# Designing a minibinder for the YtzH-like protein of Bacillus taeanensis

Target sequence: MNKYNLKKGVHFMPINNQDKIKLLHDLLEDHQLDCCGTASECEQIARLALSLIENGQLNYETNEILSQIKEYSISGSSHAELDTHIKNNQQYLTGWVSSLDQLT

Starting binder: SNYLGMESIPVKLEAGETLTFTVDDLLYVDRVYAMSKKGSSKAEILEQKGNTVTIRVKKPAEKIVLVLRPKN

Every structure and binding outcome here comes from prediction, and none has been measured.

## Variant 1

Problem: The starting binder is the first template, the design to beat. What follows from replacing its Y to M at position 3, G to A at position 5 and P to F at position 10? Y3 rests on target R47, P10 meets target M13, and G5 has no steady partner.

Solution: Predicted binding is greatly reduced, and no reliable pose emerges. Glycine and proline both have unusual backbone preferences, so replacing them may disturb the first strand, although losing Y3 could also matter.

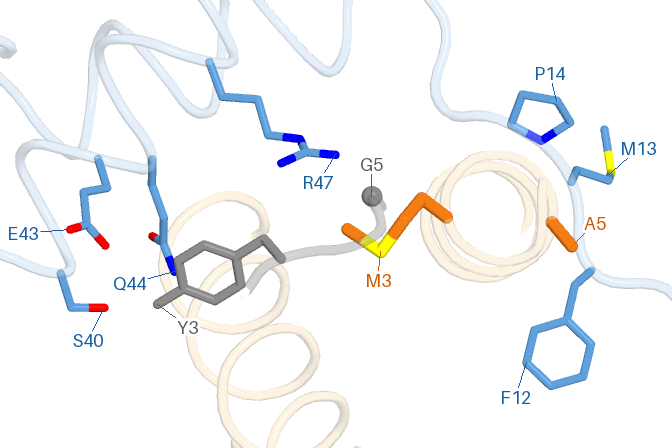
Y to M at position 3 and G to A at position 5, overlaid on the template's pose near target F12, M13 and R47, with old side chains gray, new ones orange and target residues blue. The close-ups each come from a single predicted structure, whose polar contacts are dashed; the discussion ignores those that don't recur across predictions.

## Variant 2

Problem: Binder Y3, P10 and V65 touch target R47, M13 and I15, respectively. What happens with Y to T at position 3, P to T at position 10 and V to R at position 65?

Solution: The variant ranks far worse, and its placement is uncertain. A charged arginine seems a poor neighbor for hydrophobic I15, but Y3 and P10 are again missing too.

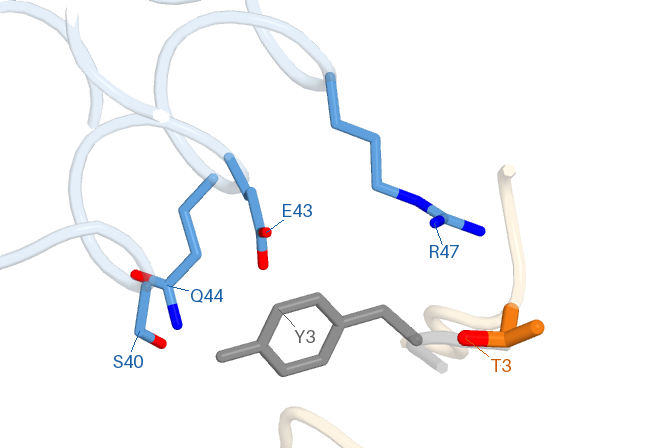
Y to T at position 3, overlaid on the template's pose near target E43, Q44 and R47.

## Variant 3

Problem: Binder S8 hydrogen-bonds to the backbone of target M13 through both backbone and side chain, while M35 lies against target D19 and K22. How do S to Y at position 8 and M to H at position 35 fare?

Solution: Predicted binding is sharply reduced, leaving no dependable pose. Tyrosine probably cannot place its hydroxyl where serine does, and histidine may fit less easily than flexible methionine.

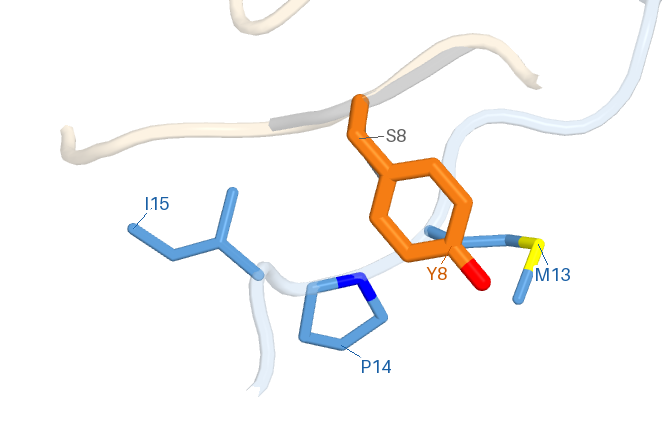
S to Y at position 8, overlaid on the template's pose beside target M13, P14 and I15.

## Variant 4

Problem: Consider T to L at position 22 and K to M at position 37. Binder T22 touches target K8, and the backbone of K37 hydrogen-bonds to target K22. Does the ranking move?

Solution: Predicted binding is essentially unchanged, so the template stays. L22 lies along target K7 and K8, whose hydrocarbon stems can accommodate leucine, while M37 only grazes K22. These contacts may be minor, or gain and loss may cancel.

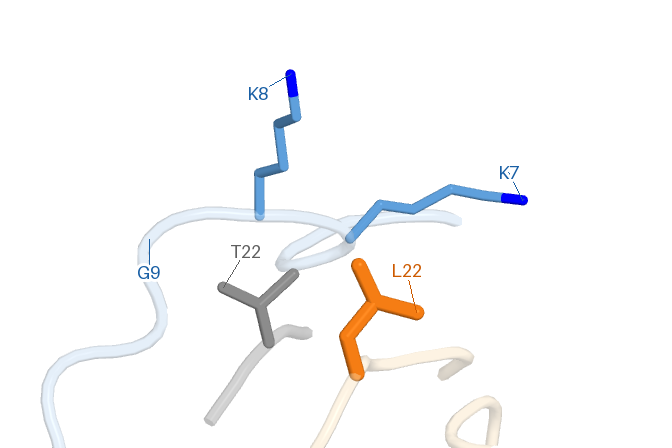
T to L at position 22, beside target K7 and K8.

## Variant 5

Problem: The backbone of binder L4 hydrogen-bonds to target R47, that of K37 bonds to target K22, and E17 forms a salt bridge with target K3. What comes of L to F at position 4, E to W at position 17 and K to S at position 37?

Solution: This variant ranks about level and is not kept. F4 rests against target Q44 and R47, W17 leans on K3, and S37 scarcely reaches K22. The salt bridge appears dispensable.

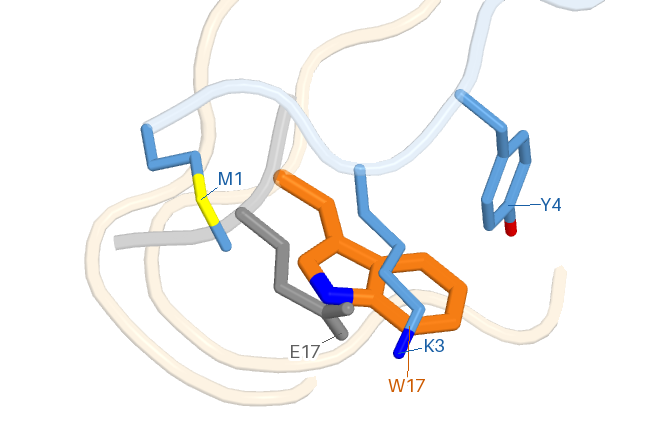
E to W at position 17, near target K3 and Y4.

## Variant 6

Problem: What is the effect of F to Y at position 21 with S to L at position 40? Binder F21 contacts target L6, and S40 hydrogen-bonds to target D26 through backbone and side chain.

Solution: It ranks worse, with no trustworthy pose. Leucine offers the aspartate no hydroxyl, a plausible cost, though the polar group added at position 21 may contribute.

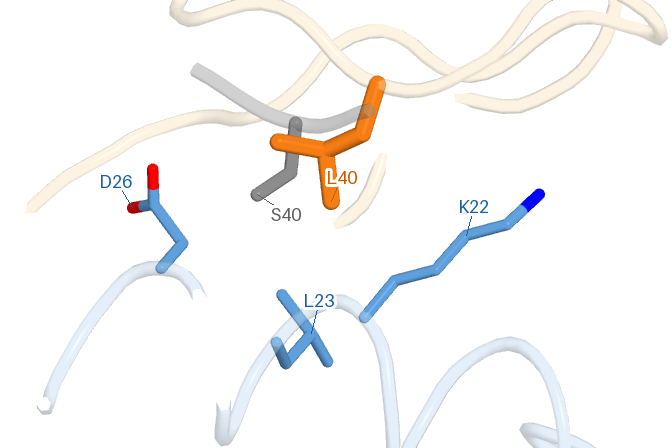
S to L at position 40, near target K22, L23 and D26.

## Variant 7

Problem: Binder M6 reaches a hydrophobic patch formed by target I15, L23 and L48, and E17 pairs with target K3. How does the design respond to M to I at position 6 and E to Q at position 17?

Solution: Predicted binding is reduced, and the pose becomes uncertain. Since variant 5 tolerates losing the salt bridge, suspicion falls on isoleucine, which is shorter than methionine and branches near the backbone.

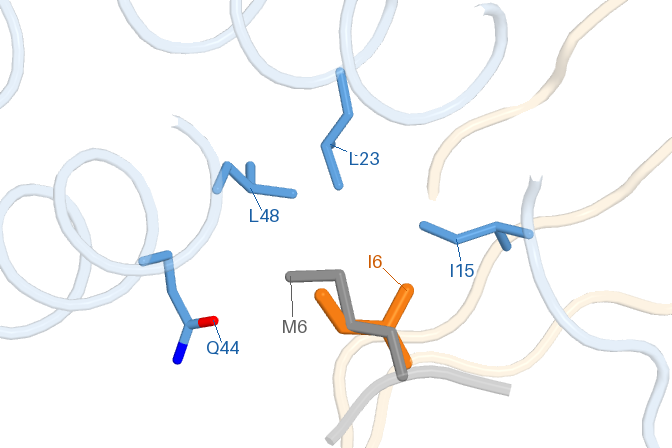
M to I at position 6, facing target I15, L23 and L48.

## Variant 8

Problem: Binder E7 lies against target F12, and F21 against target L6. Where do E to H at position 7 and F to L at position 21 lead?

Solution: Predicted binding is improved, and this variant becomes the template. H7 keeps the F12 contact, while L21 only brushes L6. Elsewhere, binder L4 settles against target I15, R47 and L48. That added hydrophobic contact may explain the gain, but neither replacement can be credited alone.

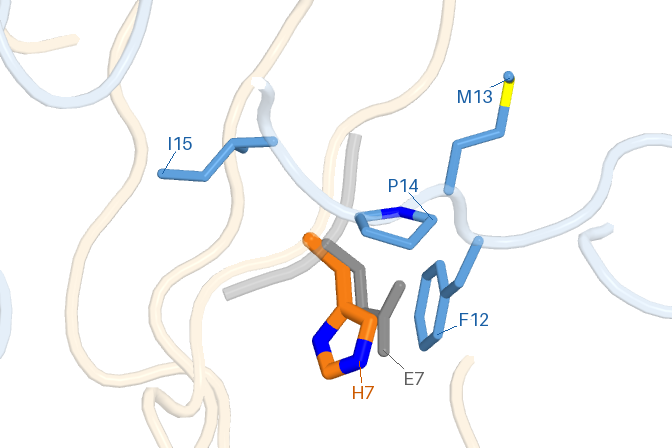
E to H at position 7, beside target F12 and M13.

## Variant 9

Problem: In the new template, binder L13 has no steady partner, E17 grazes target N2, and L66 contacts target F12. What results from L to Q at position 13, E to D at position 17 and L to E at position 66?

Solution: The variant ranks far worse, and the binder cannot be placed reliably. A carboxylate probably suits F12 poorly, and exchanging leucines for polar residues could also weaken the binder's fold.

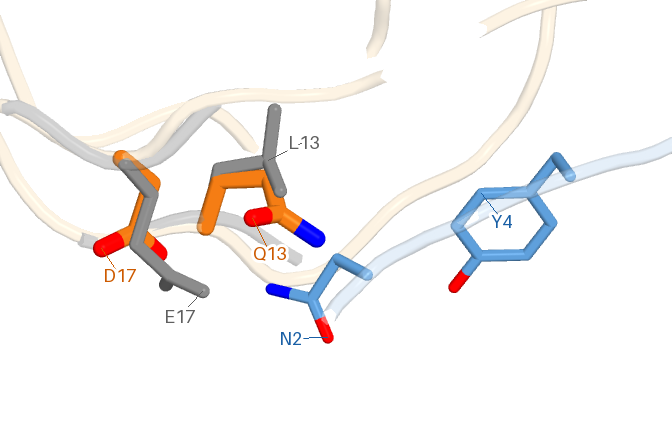
E to D at position 17 and L to Q at position 13, overlaid on the template's pose near target N2 and Y4.

## Variant 10

Problem: Take E to A at position 17 and S to T at position 40. Binder E17 lightly touches target N2, and S40 hydrogen-bonds to target D26. What changes?

Solution: Predicted binding holds about steady, and the template stands. A17 meets target Y4, while T40 preserves the hydrogen bonds and also presses against D26. Compared with leucine in variant 6, this suggests that a small hydroxyl side chain suits the site.

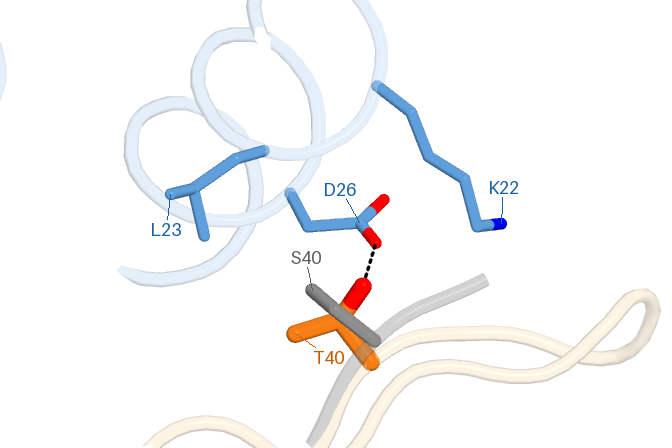
S to T at position 40, near target K22, L23 and D26.

## Variant 11

Problem: Binder L4 contacts target I15, R47 and L48, with a backbone hydrogen bond to R47. Y33 covers target L23 and L27 and hydrogen-bonds to Q44. What do L to V at position 4 and Y to F at position 33 do?

Solution: Together they rank worse. V4 has no lasting contact, perhaps being too short, and F33 keeps both leucines but lacks the hydroxyl for Q44. Either loss could be responsible, and a new salt bridge from binder K42 to target E41 does not compensate.

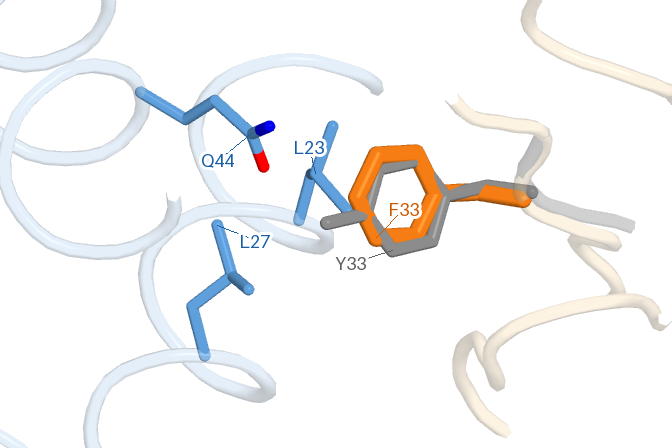
Y to F at position 33, among target L23, L27 and Q44.

## Variant 12

Problem: Binder L4 sits against target I15, R47 and L48, whereas L13 has no steady contact. How do L to K at position 4 and L to D at position 13 compare with the template?

Solution: Predicted binding is reduced. Neither new residue engages the target, although binder T20 and T22 gain backbone hydrogen bonds to target N2 and Y4. Lysine is plausibly unwelcome beside hydrophobic residues and positively charged R47.

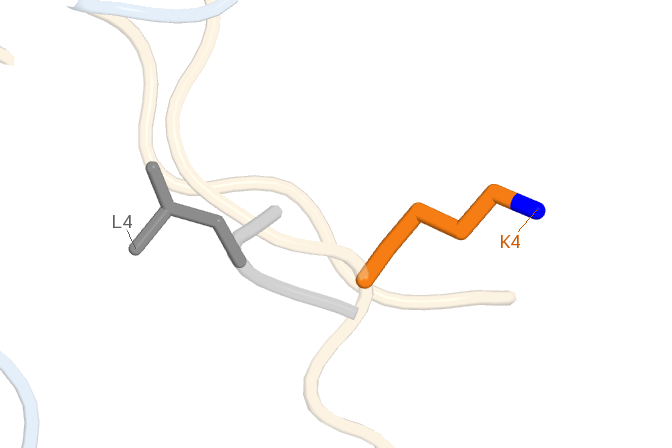
L to K at position 4, with the old binder overlaid on the new pose and no target residue close enough to draw.

## Variant 13

Problem: Binder Y3 skims target R47, M6 contacts target I15, Q44 and L48, and L19 rests on target Y4. What follows from Y to L at position 3, M to L at position 6 and L to K at position 19?

Solution: This combination ranks far worse, and the pose shifts. L3 and K19 find no steady partners, L6 keeps I15 and L48 but loses Q44, and binder L4 leaves its patch. These combined losses probably loosen the interface.

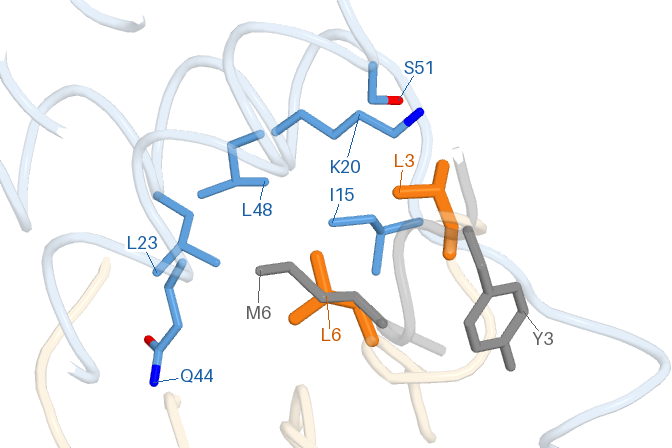
M to L at position 6 and Y to L at position 3, near target I15, Q44 and L48.

## Variant 14

Problem: Binder L4 contacts target I15, R47 and L48, while T18 and T22 graze target N2 and L6, respectively. What about L to M at position 4, T to R at position 18 and T to V at position 22?

Solution: Predicted binding is reduced. M4 makes no steady contact, and R18 and V22 only brush target N2 and K7. Methionine is long and hydrophobic, so position 4 may depend on shape as well.

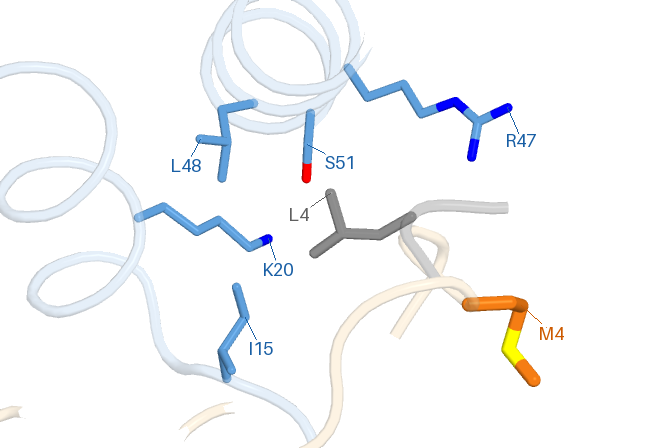
L to M at position 4, near target I15, R47 and L48.

## Variant 15

Problem: Binder M6 touches target I15, Q44 and L48, H7 touches target F12, and R31 forms a salt bridge with target E41. What happens with M to F at position 6, H to E at position 7 and R to Q at position 31?

Solution: Predicted binding is greatly improved, making this the template. F6 spans target I15, L23, Q44, R47 and L48, and binder L4 exchanges I15 and L48 for E43 and Q44. The restored E7 still touches F12, Q31 grazes Q44, and binder K42 takes over the bridge to E41. A broad ring filling the hydrophobic patch is the likeliest explanation, though it is not tested alone.

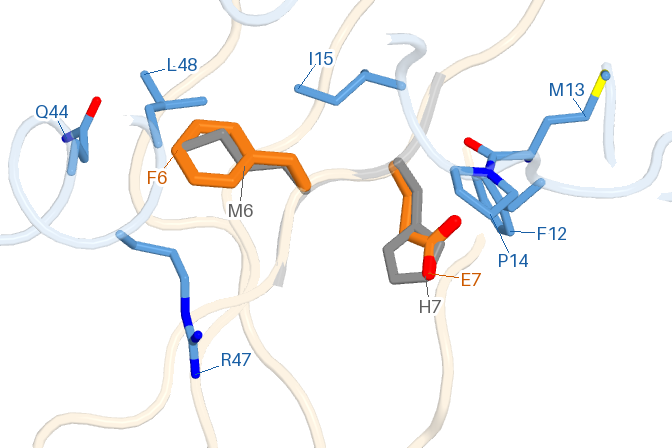
M to F at position 6 and H to E at position 7, near target F12, I15, R47 and L48.

## Variant 16

Problem: Binder F6 covers target I15, L23, Q44, R47 and L48, T22 skims target K7 and F12, and Q31 skims target Q44. How do F to I at position 6, T to S at position 22 and Q to Y at position 31 rank?

Solution: They rank far worse. I6 retains only I15 and L48, and binder Y33 loses its hydrogen bond to Q44. S22 gains backbone bonds to target Y4 and L6, and Y31 bonds to target E41, yet these do not make up the difference. As in variant 7, isoleucine seems to underfill the patch.

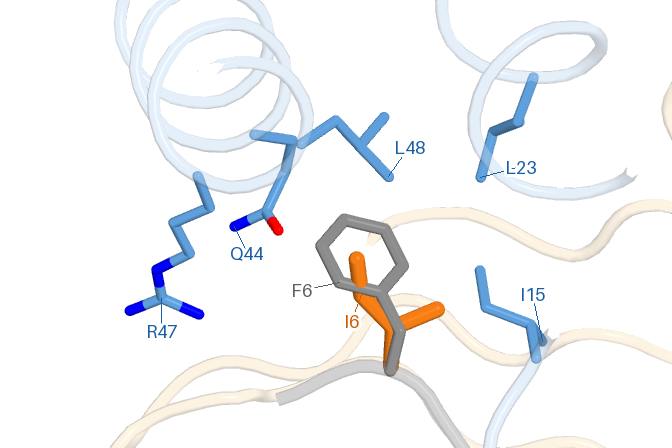
F to I at position 6, facing target I15, L23, R47 and L48.

## Variant 17

Problem: Binder E17 forms a salt bridge with target K3, T18 brushes target Y4, and T22 brushes target K7 and F12. What comes of E to M at position 17, T to Y at position 18 and T to F at position 22?

Solution: Predicted binding is about the same, so the template remains. M17 and Y18 lack steady contacts, and F22 only grazes target L6 and F12. These side chains appear to contribute little.

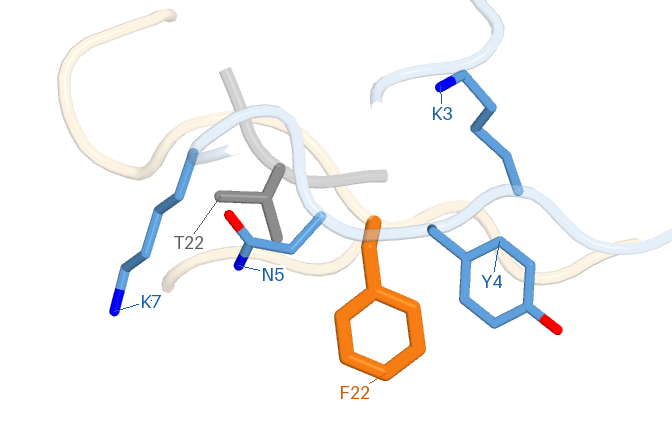
T to F at position 22, near target Y4, N5 and K7.

## What the predictions favor

The best design is variant 15, which ranks far better than the start and has a confidently predicted interface. It carries M to F at position 6, F to L at position 21 and R to Q at position 31.

Final binder: SNYLGFESIPVKLEAGETLTLTVDDLLYVDQVYAMSKKGSSKAEILEQKGNTVTIRVKKPAEKIVLVLRPKN

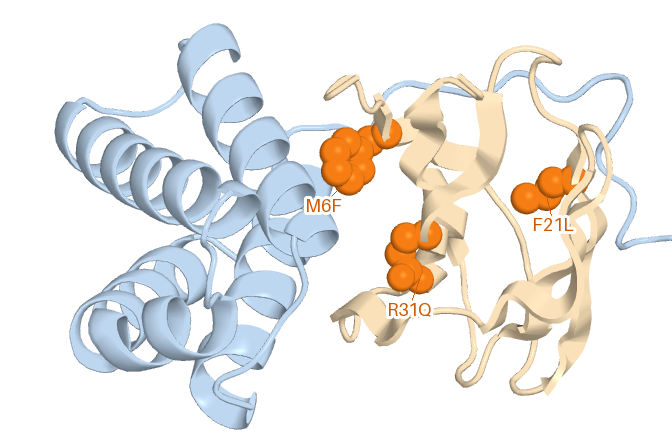
The final complex, with the target pale blue, the binder pale orange and side chains that differ from the start as orange spheres.

The predictions favor a large aromatic side chain at binder position 6, covering target I15, L23 and L48 and reaching Q44 and R47. Beside it they favor leucine at position 4, where phenylalanine is tolerated in the starting design.

Along the target's N-terminal loop, the modelled interface uses backbone pairing from binder S8 to target M13 and from T20 to target Y4. Hydrophobic binder residues I9, L19, L21, V65 and L66 meet target Y4, L6, F12 and I15. On the helices, the predictions favor tyrosine at position 33 for target L23 and Q44, and serine or threonine at position 40 for target D26. Binder M35 lies across target D19, K22 and L23, while K42, K63 and R69 pair with target E41, D19 and E43. Positions 17, 22 and 37 appear more forgiving.

Because replacements always come in groups, the cautions are inferences. The predictions argue against isoleucine or leucine at position 6, against valine, lysine or methionine at position 4, against replacing Y3 or P10, against losing the small hydroxyl residues at positions 8 and 40, and against charges at hydrophobic positions 19, 65 and 66.